# Designing a minibinder against a MarR family regulator

The target is a MarR family DNA-binding transcriptional regulator from Flavobacteriales.

Target sequence: MGAMENKDQSLLTRTAVIEMILSGTWVQDHLSEALKPYKLSIAQFNVLRILRGQKGKPASLACVNDKMIHKMSNTTRLVDKLLKKGLVDRIICPNNRRMIELTITSEGLELLKELDVVIDKTEEQLMSNLTPNEVNALVELLQKLKE

Starting binder sequence: SSLIEMLERLLRRLRRRGSASSPRYRRMERLVQRLLRAFRRSGAQAFGEFFADGFDDEDDFADDYQAERRRYRRQLETAAALLIQLFEENQ

Modelled complex:
Amino acid sequence: MGAMENKDQSLLTRTAVIEMILSGTWVQDHLSEALKPYKLSIAQFNVLRILRGQKGKPASLACVNDKMIHKMSNTTRLVDKLLKKGLVDRIICPNNRRMIELTITSEGLELLKELDVVIDKTEEQLMSNLTPNEVNALVELLQKLKE
Amino acid sequence: SSLIEMLERLLRRLRRRGSASSPRYRRMERLVQRLLRAFRRSGAQAFGEFFADGFDDEDDFADDYQAERRRYRRQLETAAALLIQLFEENQ
Repeated sequence: MGAMENKDQSLLTRTAVIEMILSGTWVQDHLSEALKPYKLSIAQFNVLRILRGQKGKPASLACVNDKMIHKMSNTTRLVDKLLKKGLVDRIICPNNRRMIELTITSEGLELLKELDVVIDKTEEQLMSNLTPNEVNALVELLQKLKE
Repeated sequence: SSLIEMLERLLRRLRRRGSASSPRYRRMERLVQRLLRAFRRSGAQAFGEFFADGFDDEDDFADDYQAERRRYRRQLETAAALLIQLFEENQ
């Protein structure tokens, strides 16, 4: 009993791990493709959303990196690209002149309004084979994995 | 392509074993099919970018997009390795 049931449990556990990897990649691939016409990466889009969430308060690079879904080794380069595009601004922190803080520009906010619509539609399409109750159950199970 | 061929062989073997009415083999068959579709999609996207040489050096997006594509393909390769290992453990 123990050896055969342990093998069956290992099969199920590994299957679930593989499905999570495939589903995560599938979601990221589709979100990346939705952003492609705007020449933005998922990481750049996430930075814009983080800065908008500060509601006008400047944010340090450390603050932005801490809130990223995937911590990036190159947050500085991501931000530099957004600065070049005029989507974020750099300001010097009044209380620490060696610290540089970031805000989203009006151009970044306008772009993000459009991206929100595009991304919301993409997410709805990705979840379209699930009922609302099944989506809720999925969220609860995934959160439970990380307790 | 040799990884795709390996996965196609696994799919044929799983279909033979699936006639033995095991839900776990049916789940594994679906995983192989999904993985094959993901690799084929990844190859089609890479092919399009291959022919897009001559992009302006000012287009930093191309580098970011390529880095994302490479990361996604590595994730697919990890999933493939786990799936092949799972199948071999259950022969």

All structures and binding effects described here come from computation, not from measurement.

## 1. Arg27→Glu and Leu83→Val

Arg27, in the binder's second helix, grazes target Leu12, while Leu83, in its third, rests on target Ile18. In this mutant, the binder's predicted hold on the target is weaker.

Glu27 meets target Thr15 and Val83 still reaches Ile18, but binder Arg69 loses its salt bridge to target Glu33. The charge reversal or the smaller hydrophobic side chain could be responsible. The starting design remains the current lead, since replacements carry forward only when a mutant improves on it.

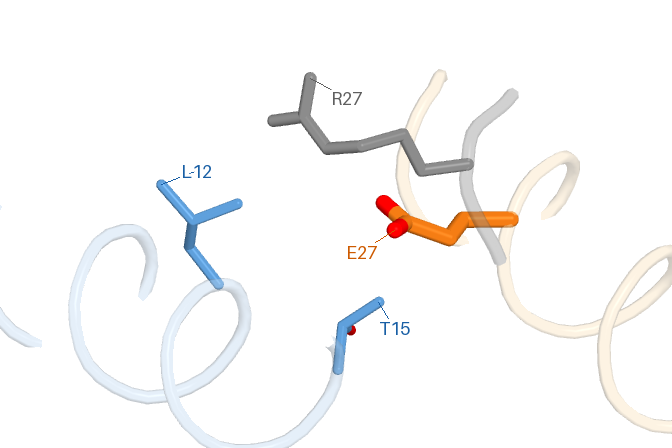
Arg27→Glu near target Leu12 and Thr15, with the old side chain gray, the new one orange and target residues blue. The close-ups each come from a single predicted structure, whose polar contacts are dashed; the text goes by what most predictions agree on, which may be fewer bonds.

## 2. Arg34→Gln, Glu68→Asp and Tyr72→Met

Binder Arg34 forms a salt bridge with target Glu19. In the third helix, Glu68 hydrogen-bonds to target Ser32 and the Ile42 backbone, and Tyr72 covers target Thr25, Gln28 and Asp29. With these replacements in place, predicted binding is stronger, and this mutant becomes the current lead.

Gln34 and Asp68 make only light contact. Met72 covers the same patch without tyrosine's hydrogen bond to the Gln28 backbone, and binder Arg69 settles against target Asp29. Flexible methionine may fit better than a rigid ring, though no replacement can be credited alone.

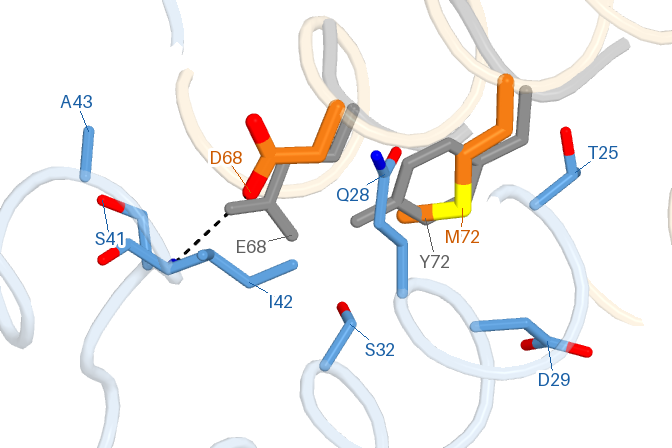
Tyr72→Met and Glu68→Asp with target Thr25, Gln28, Asp29, Ser32, Ser41 and Ile42.

## 3. Gln45→Tyr and Gln75→Leu

Binder Gln45 hydrogen-bonds to target Asp29 and Glu33, and Gln75 to target Thr25. The mutant is predicted to bind less tightly than the current lead.

Tyr45 lies against Glu33 and Leu75 against Thr25, without those hydrogen bonds. Mere contact is probably a poor substitute when the target's polar groups need partners.

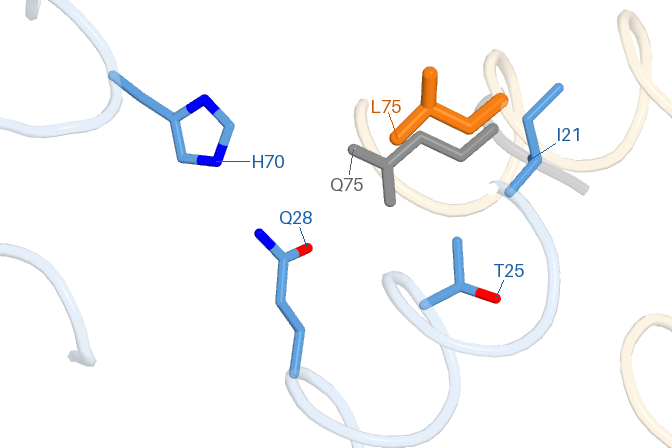
Gln75→Leu with target Ile21, Thr25, Gln28 and His70.

## 4. Asp59→Val and Asp63→Glu

Asp59, in a binder loop, touches target Lys85, while Asp63 has no lasting partner. For the binder carrying both replacements, predicted association is on par with the current lead, which is retained.

Neither new side chain engages the target consistently, suggesting that the Lys85 contact contributes little.

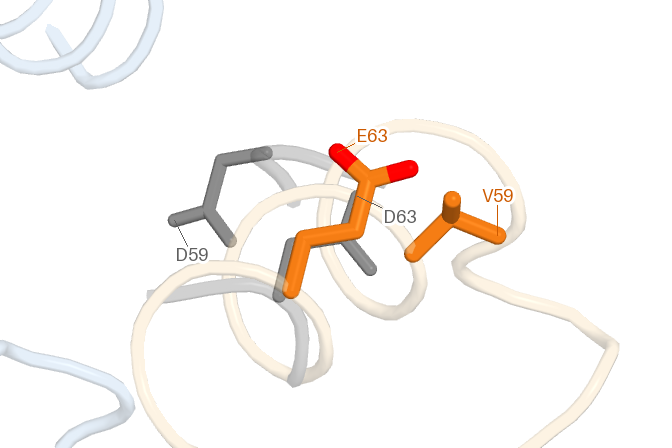
Asp59→Val and Asp63→Glu, with the old binder laid onto the new pose and no target residue close enough to draw.

## 5. Arg24→Ala and Ala79→Gly

Binder Arg24 pairs with target Asp8 and leans on Leu11. Ala79, in the third helix, sits against target Ile21 and Leu22. This mutant's modelled hold on the target is weaker.

Ala24 keeps the Leu11 contact but cannot form a salt bridge, and Gly79 only brushes target Ile18. Glycine removes a methyl group from a hydrophobic contact and tends to destabilize helices, so either replacement could explain the loss.

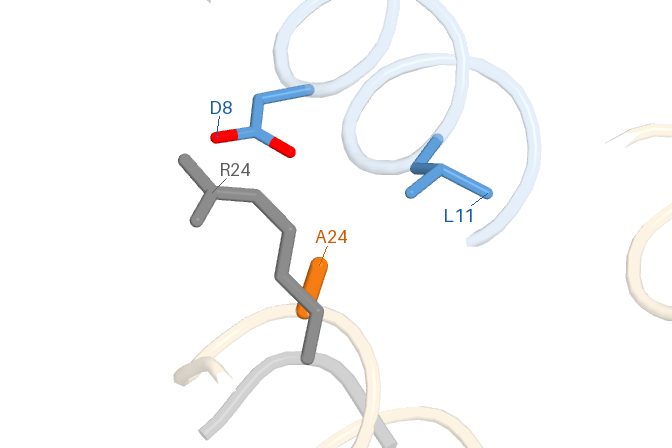
Arg24→Ala with target Asp8 and Leu11.

## 6. Arg41→Gln and Phe61→Tyr

Binder Arg41 forms a salt bridge with target Asp29. Phe61, early in the third helix, lies against target Lys36, Lys39 and Leu40. With these replacements, predicted binding is weaker than for the current lead.

Gln41 disengages, Tyr61 loses Lys36, and binder Gln45 gives up its hydrogen bonds. Removing a positive charge beside an acidic patch is a plausible cost, as is adding a hydroxyl among leucine and the nonpolar stems of lysines.

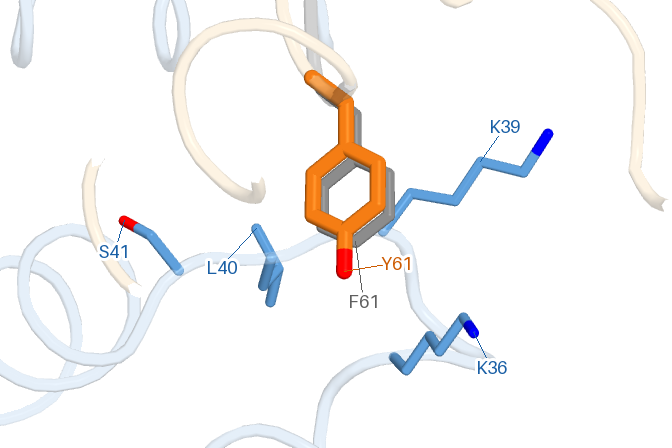
Phe61→Tyr with target Lys36, Lys39, Leu40 and Ser41.

## 7. Asp56→Gln, Ala79→Met and Leu86→Asp

Binder loop residue Asp56 pairs with target Lys39. Ala79 faces target Ile21 and Leu22, and Leu86 rests on target Leu11 and Arg14. The mutant is predicted to bind far less tightly than the current lead.

Its position on the target is too uncertain for contacts to be read. Methionine may crowd a space suited to alanine, and aspartate puts charge where a hydrophobic side chain sat, but both explanations are conjecture.

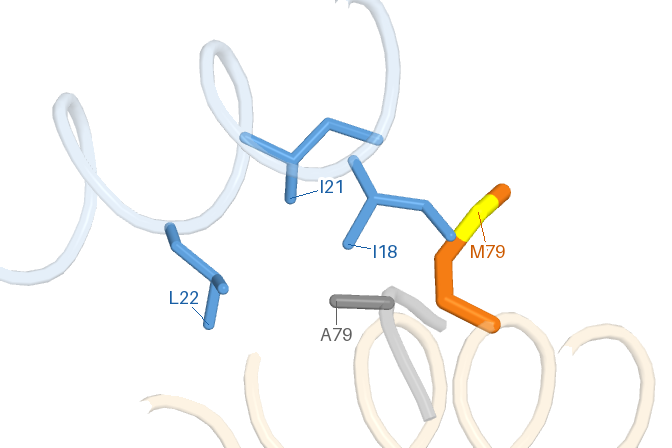
Ala79→Met with target Ile18, Ile21 and Leu22.

## 8. Phe61→Trp and Ala79→Val

Binder Phe61 spans target Lys36, Lys39 and Leu40, while Ala79 adjoins target Ile21 and Leu22. With both side chains enlarged, predicted association is strongly disfavored relative to the current lead.

Trp61 no longer reaches Leu40. Val79 keeps its neighbors, but binder Leu35 loses target Leu22. The extra bulk may push the surfaces apart, and valine's branching also suits a helix less well than alanine does.

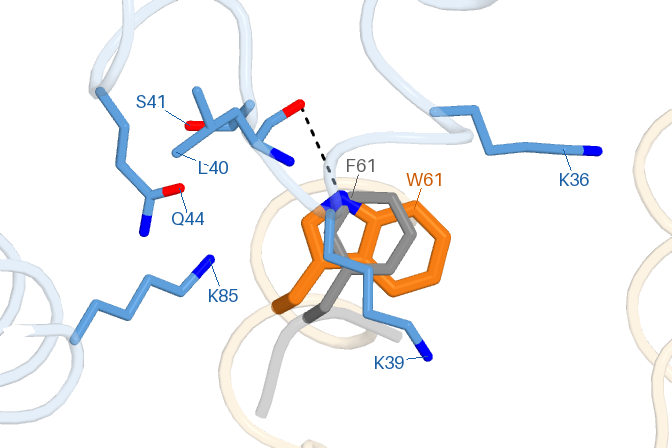
Phe61→Trp with target Lys36, Lys39, Leu40, Ser41, Gln44 and Lys85.

## 9. Phe61→Ile and Asn90→Glu

Here the binder's ring against target Lys36, Lys39 and Leu40 is replaced along with Asn90, which skims target Leu11. The mutant's predicted hold is much weaker.

Glu90 stays marginal, while Ile61 touches target Lys39 and Lys85. Binder Tyr65 leaves target Glu33 for the backbone of Lys36 and Leu40. This rearrangement suggests that hydrophobicity alone cannot replace phenylalanine's flat shape.

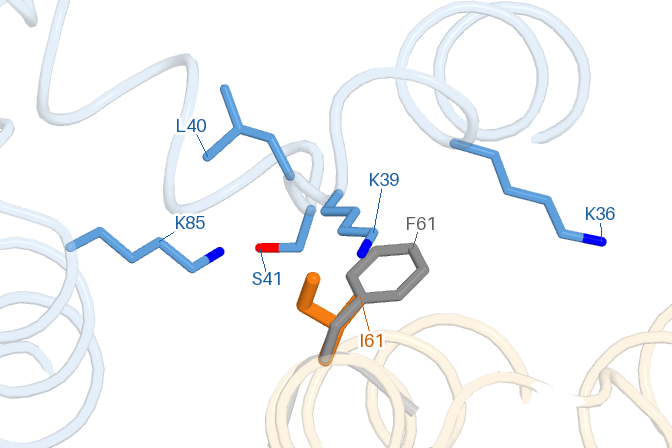
Phe61→Ile with target Lys36, Lys39, Leu40, Ser41 and Lys85.

## 10. Gln45→Lys and Ala62→Tyr

Gln45, in the binder's second helix, hydrogen-bonds to target Asp29 and Glu33, whereas Ala62 makes no sustained contact. With these replacements in place, predicted binding is stronger, and the mutant becomes the current lead.

Lys45 lies along Glu33 and forms a salt bridge with it. In the binder's loop, Phe55 gains target Lys36 and Lys39, and Asp59 pairs with Lys39. A positive charge should suit the acidic patch, but Tyr62, though it stays off the target, may help indirectly.

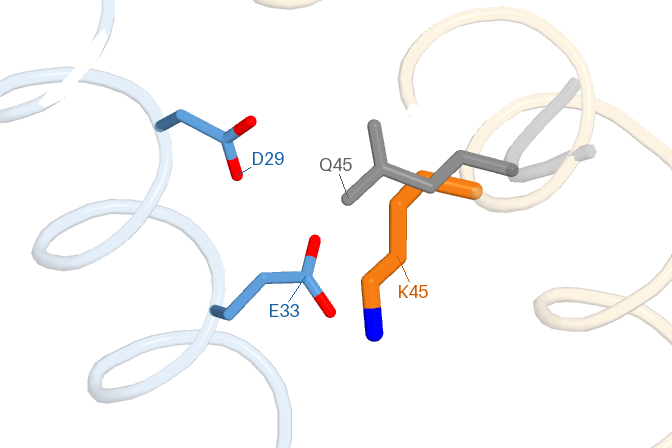
Gln45→Lys with target Asp29 and Glu33.

## 11. Pro23→His and Asp63→Glu

Binder Pro23 has no regular target partner, and Asp63 only brushes target Lys81. The mutant is predicted to bind less tightly than the current lead.

Neither new residue holds a contact, and binder Asp53 loses its salt bridge to target Lys36 as Glu49 gains one. The contacts offer no clear explanation. Asp63→Glu was tolerated in mutant 4, which casts some suspicion on removing the proline.

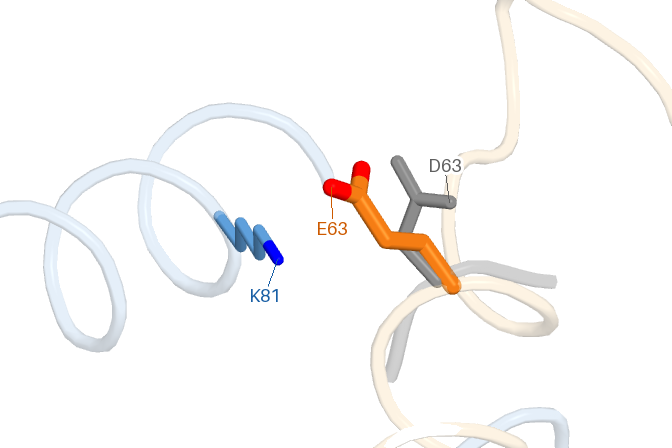
Asp63→Glu near target Lys81.

## 12. Glu49→Gly, Asp56→Glu and Met72→Asn

In the current lead, Glu49 and Asp56 lack stable target contacts, while Met72 covers target Thr25, Gln28 and Asp29. For the binder carrying these replacements, predicted association is strongly disfavored.

Asn72 touches Thr25 and hydrogen-bonds to Asp29 but loses Gln28. Glu56 stays unengaged and Gly49 grazes target Lys36. A short polar side chain probably covers methionine's patch poorly, and glycine may also loosen the second helix.

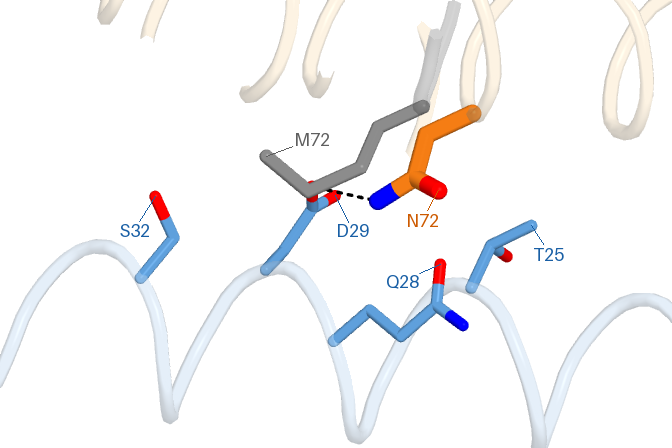
Met72→Asn with target Thr25, Gln28, Asp29 and Ser32.

## 13. Gln75→Leu and Leu86→Asp

Binder Gln75 hydrogen-bonds to target Thr25, and Leu86 lies against target Leu11 and Arg14. In this mutant, the computed hold on the target is far weaker.

Leu75 touches Thr25 without bonding. Asp86 forms a salt bridge with Arg14 but abandons Leu11, and binder Lys45 loses target Glu33. As mutant 7 also carried Asp86, the likely lesson is that an ion pair here does not repay lost hydrophobic contact.

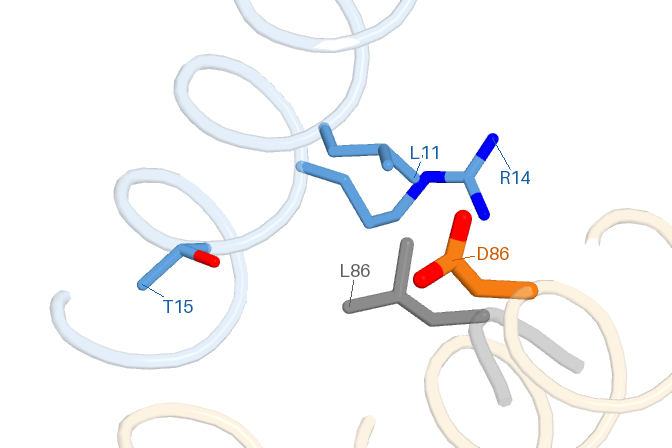
Leu86→Asp with target Leu11, Arg14 and Thr15.

## 14. Pro23→His, Met72→Asn and Gln75→Ala

Binder Pro23 makes no persistent contact, while Met72 spans target Thr25, Gln28 and Asp29, and Gln75 bonds to Thr25. With these replacements, predicted binding is much weaker than for the current lead.

His23 remains unengaged, Asn72 again bonds to Asp29 but loses Gln28, and Ala75 scarcely reaches the target. Binder Ala79 also loses target Leu22. Shortening side chains on neighboring turns probably leaves the middle of the interface underfilled.

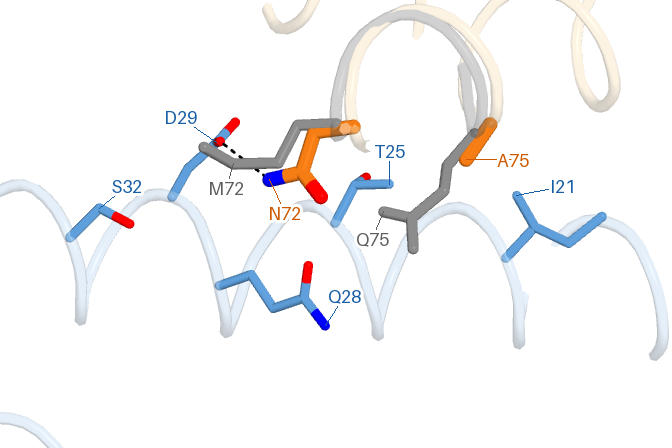
Met72→Asn and Gln75→Ala with target Ile21, Thr25, Gln28, Asp29 and Ser32.

## 15. Arg41→Asn and Leu82→Met

Binder Arg41 pairs with target Asp29, and Leu82 sits against target Arg14 and Ile18. The mutant is predicted to bind far less tightly than the current lead.

Met82 keeps its partners and adds target Val17. Asn41 offers Asp29 only a hydrogen bond, binder Lys45 switches from target Glu33 to Asp29, and binder Glu49 approaches the like-charged Glu33. The lost positive charge is a likely cause, echoing mutant 6, although methionine may contribute.

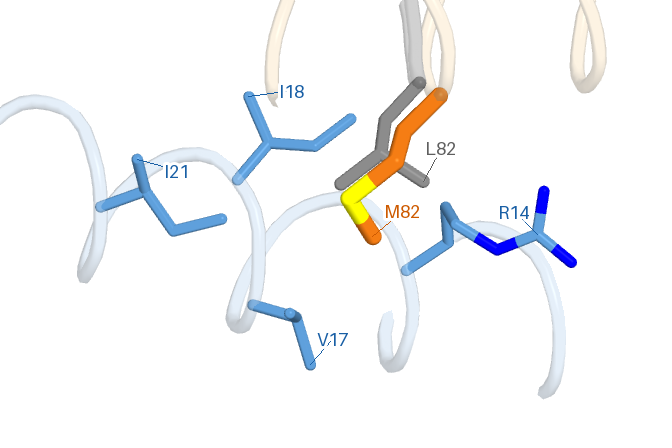
Leu82→Met with target Arg14, Val17, Ile18 and Ile21.

## 16. Leu36→Val, Met72→Asn and Gln75→Ala

Binder Leu36 has no consistent target contact, whereas Met72 and Gln75 meet the target around Thr25. For this mutant, predicted association is strongly disfavored relative to the current lead.

Val36 stays off the target and Ala75 hardly meets it. Asn72 hydrogen-bonds to target Asp29 and the Thr25 backbone, while binder Arg41 loses Asp29. Every mutant with Asn72 fares much worse, suggesting that coverage matters more here than added hydrogen bonds, though it is never tested alone.

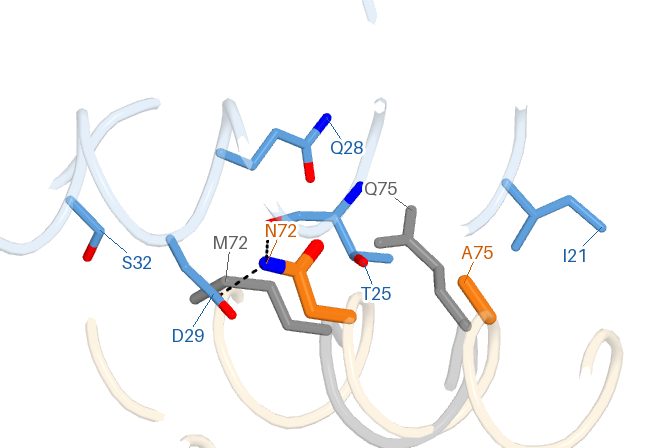
Met72→Asn and Gln75→Ala with target Ile21, Thr25, Gln28, Asp29 and Ser32.

## 17. Ala52→Glu and Thr78→Ile

Binder Ala52 has no lasting partner, and Thr78 lightly touches target Ile21. The mutant's predicted hold on the target is weaker.

Neither replacement adds a contact. Elsewhere, binder Lys45 loses its salt bridge, Gln75 its hydrogen bond and Ala79 its contact with target Leu22. A small shift in pose may be involved, but its cause is unclear.

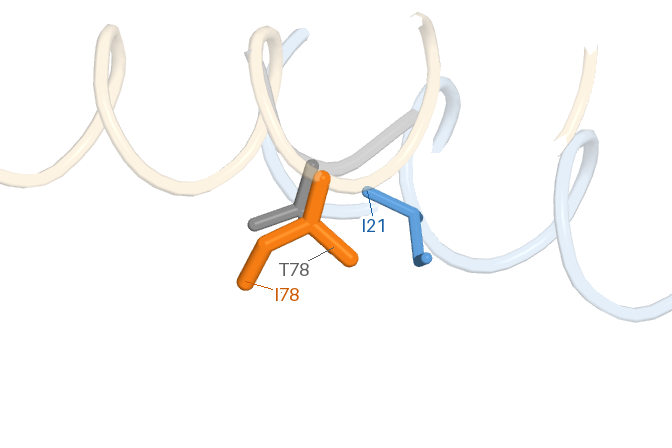
Thr78→Ile beside target Ile21.

## 18. Asp60→Met, Arg71→Tyr and Leu86→Ala

Binder loop residue Asp60 skims target Lys81 and Lys84, Arg71 skims target Gln28 and Ile42, and Leu86 rests on target Leu11 and Arg14. With these replacements in place, predicted binding is weaker than for the current lead.

Met60 lies against target Lys81, Lys84 and Lys85, and Tyr71 against Gln28. However, Ala86 nearly loses touch with its partners, and binder Gln75 loses its bond to target Thr25. The gains at the edge apparently do not offset these losses.

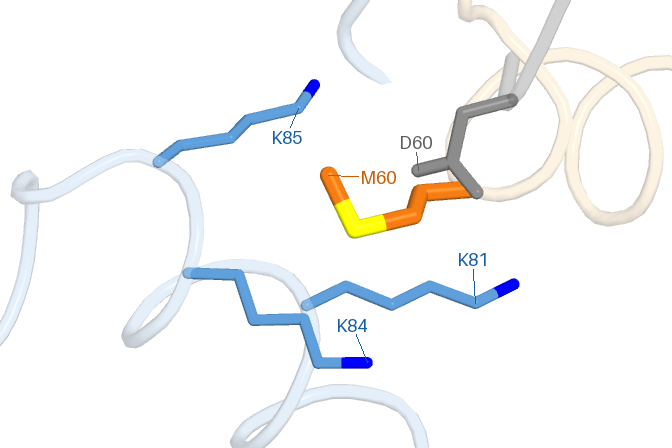
Asp60→Met with target Lys81, Lys84 and Lys85.

## What this target wants from a binder

The best design is mutant 10, which carries Arg34→Gln, Glu68→Asp, Tyr72→Met, Gln45→Lys and Ala62→Tyr. It is predicted to bind far better than the starting design, with a confidently modelled interface.

Final binder sequence: SSLIEMLERLLRRLRRRGSASSPRYRRMERLVQQLLRAFRRSGAKAFGEFFADGFDDEDDFYDDYQADRRRMRRQLETAAALLIQLFEENQ

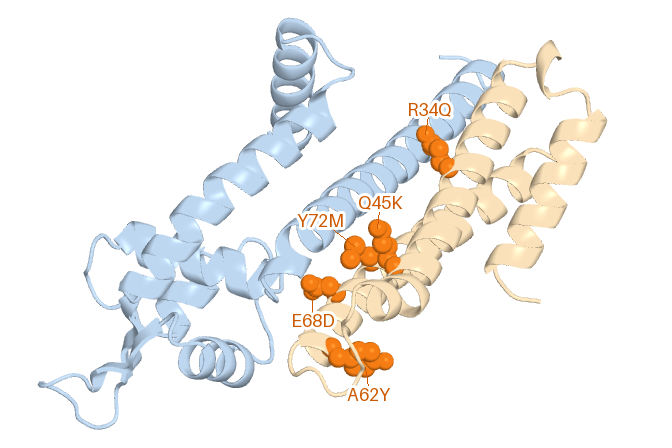
The final complex, with the target pale blue, the binder pale orange and side chains that differ from the start shown as orange spheres.

Because replacements always come in groups, preferences at single positions are inferences. Along the target's hydrophobic stretch from Leu11 to Leu22, the predictions favor retaining binder leucines 31, 35, 82, 83 and 86, with a small alanine at 79. Around target Thr25 and Gln28, they favor the long, flexible Met72 and the hydrogen-bonding Gln75, alongside Leu76.

Opposite target Asp29 and Glu33, the favored designs present positive charge through Arg41, Lys45 and Arg69, with Tyr65 bonding to Glu33. At target Lys36, Lys39 and Leu40, phenylalanine is the preferred side chain at binder position 61. Nearby, binder Asp53, Asp59 and Asp64 pair with target Lys36, Lys39 and Lys81, respectively.

The predictions argue against neutralizing Arg41, shortening Met72 to asparagine, removing the amide of Gln75, resizing Ala79 or Phe61, and making position 86 small or acidic. Here, a new contact seldom appears to be worth disturbing one that already fits.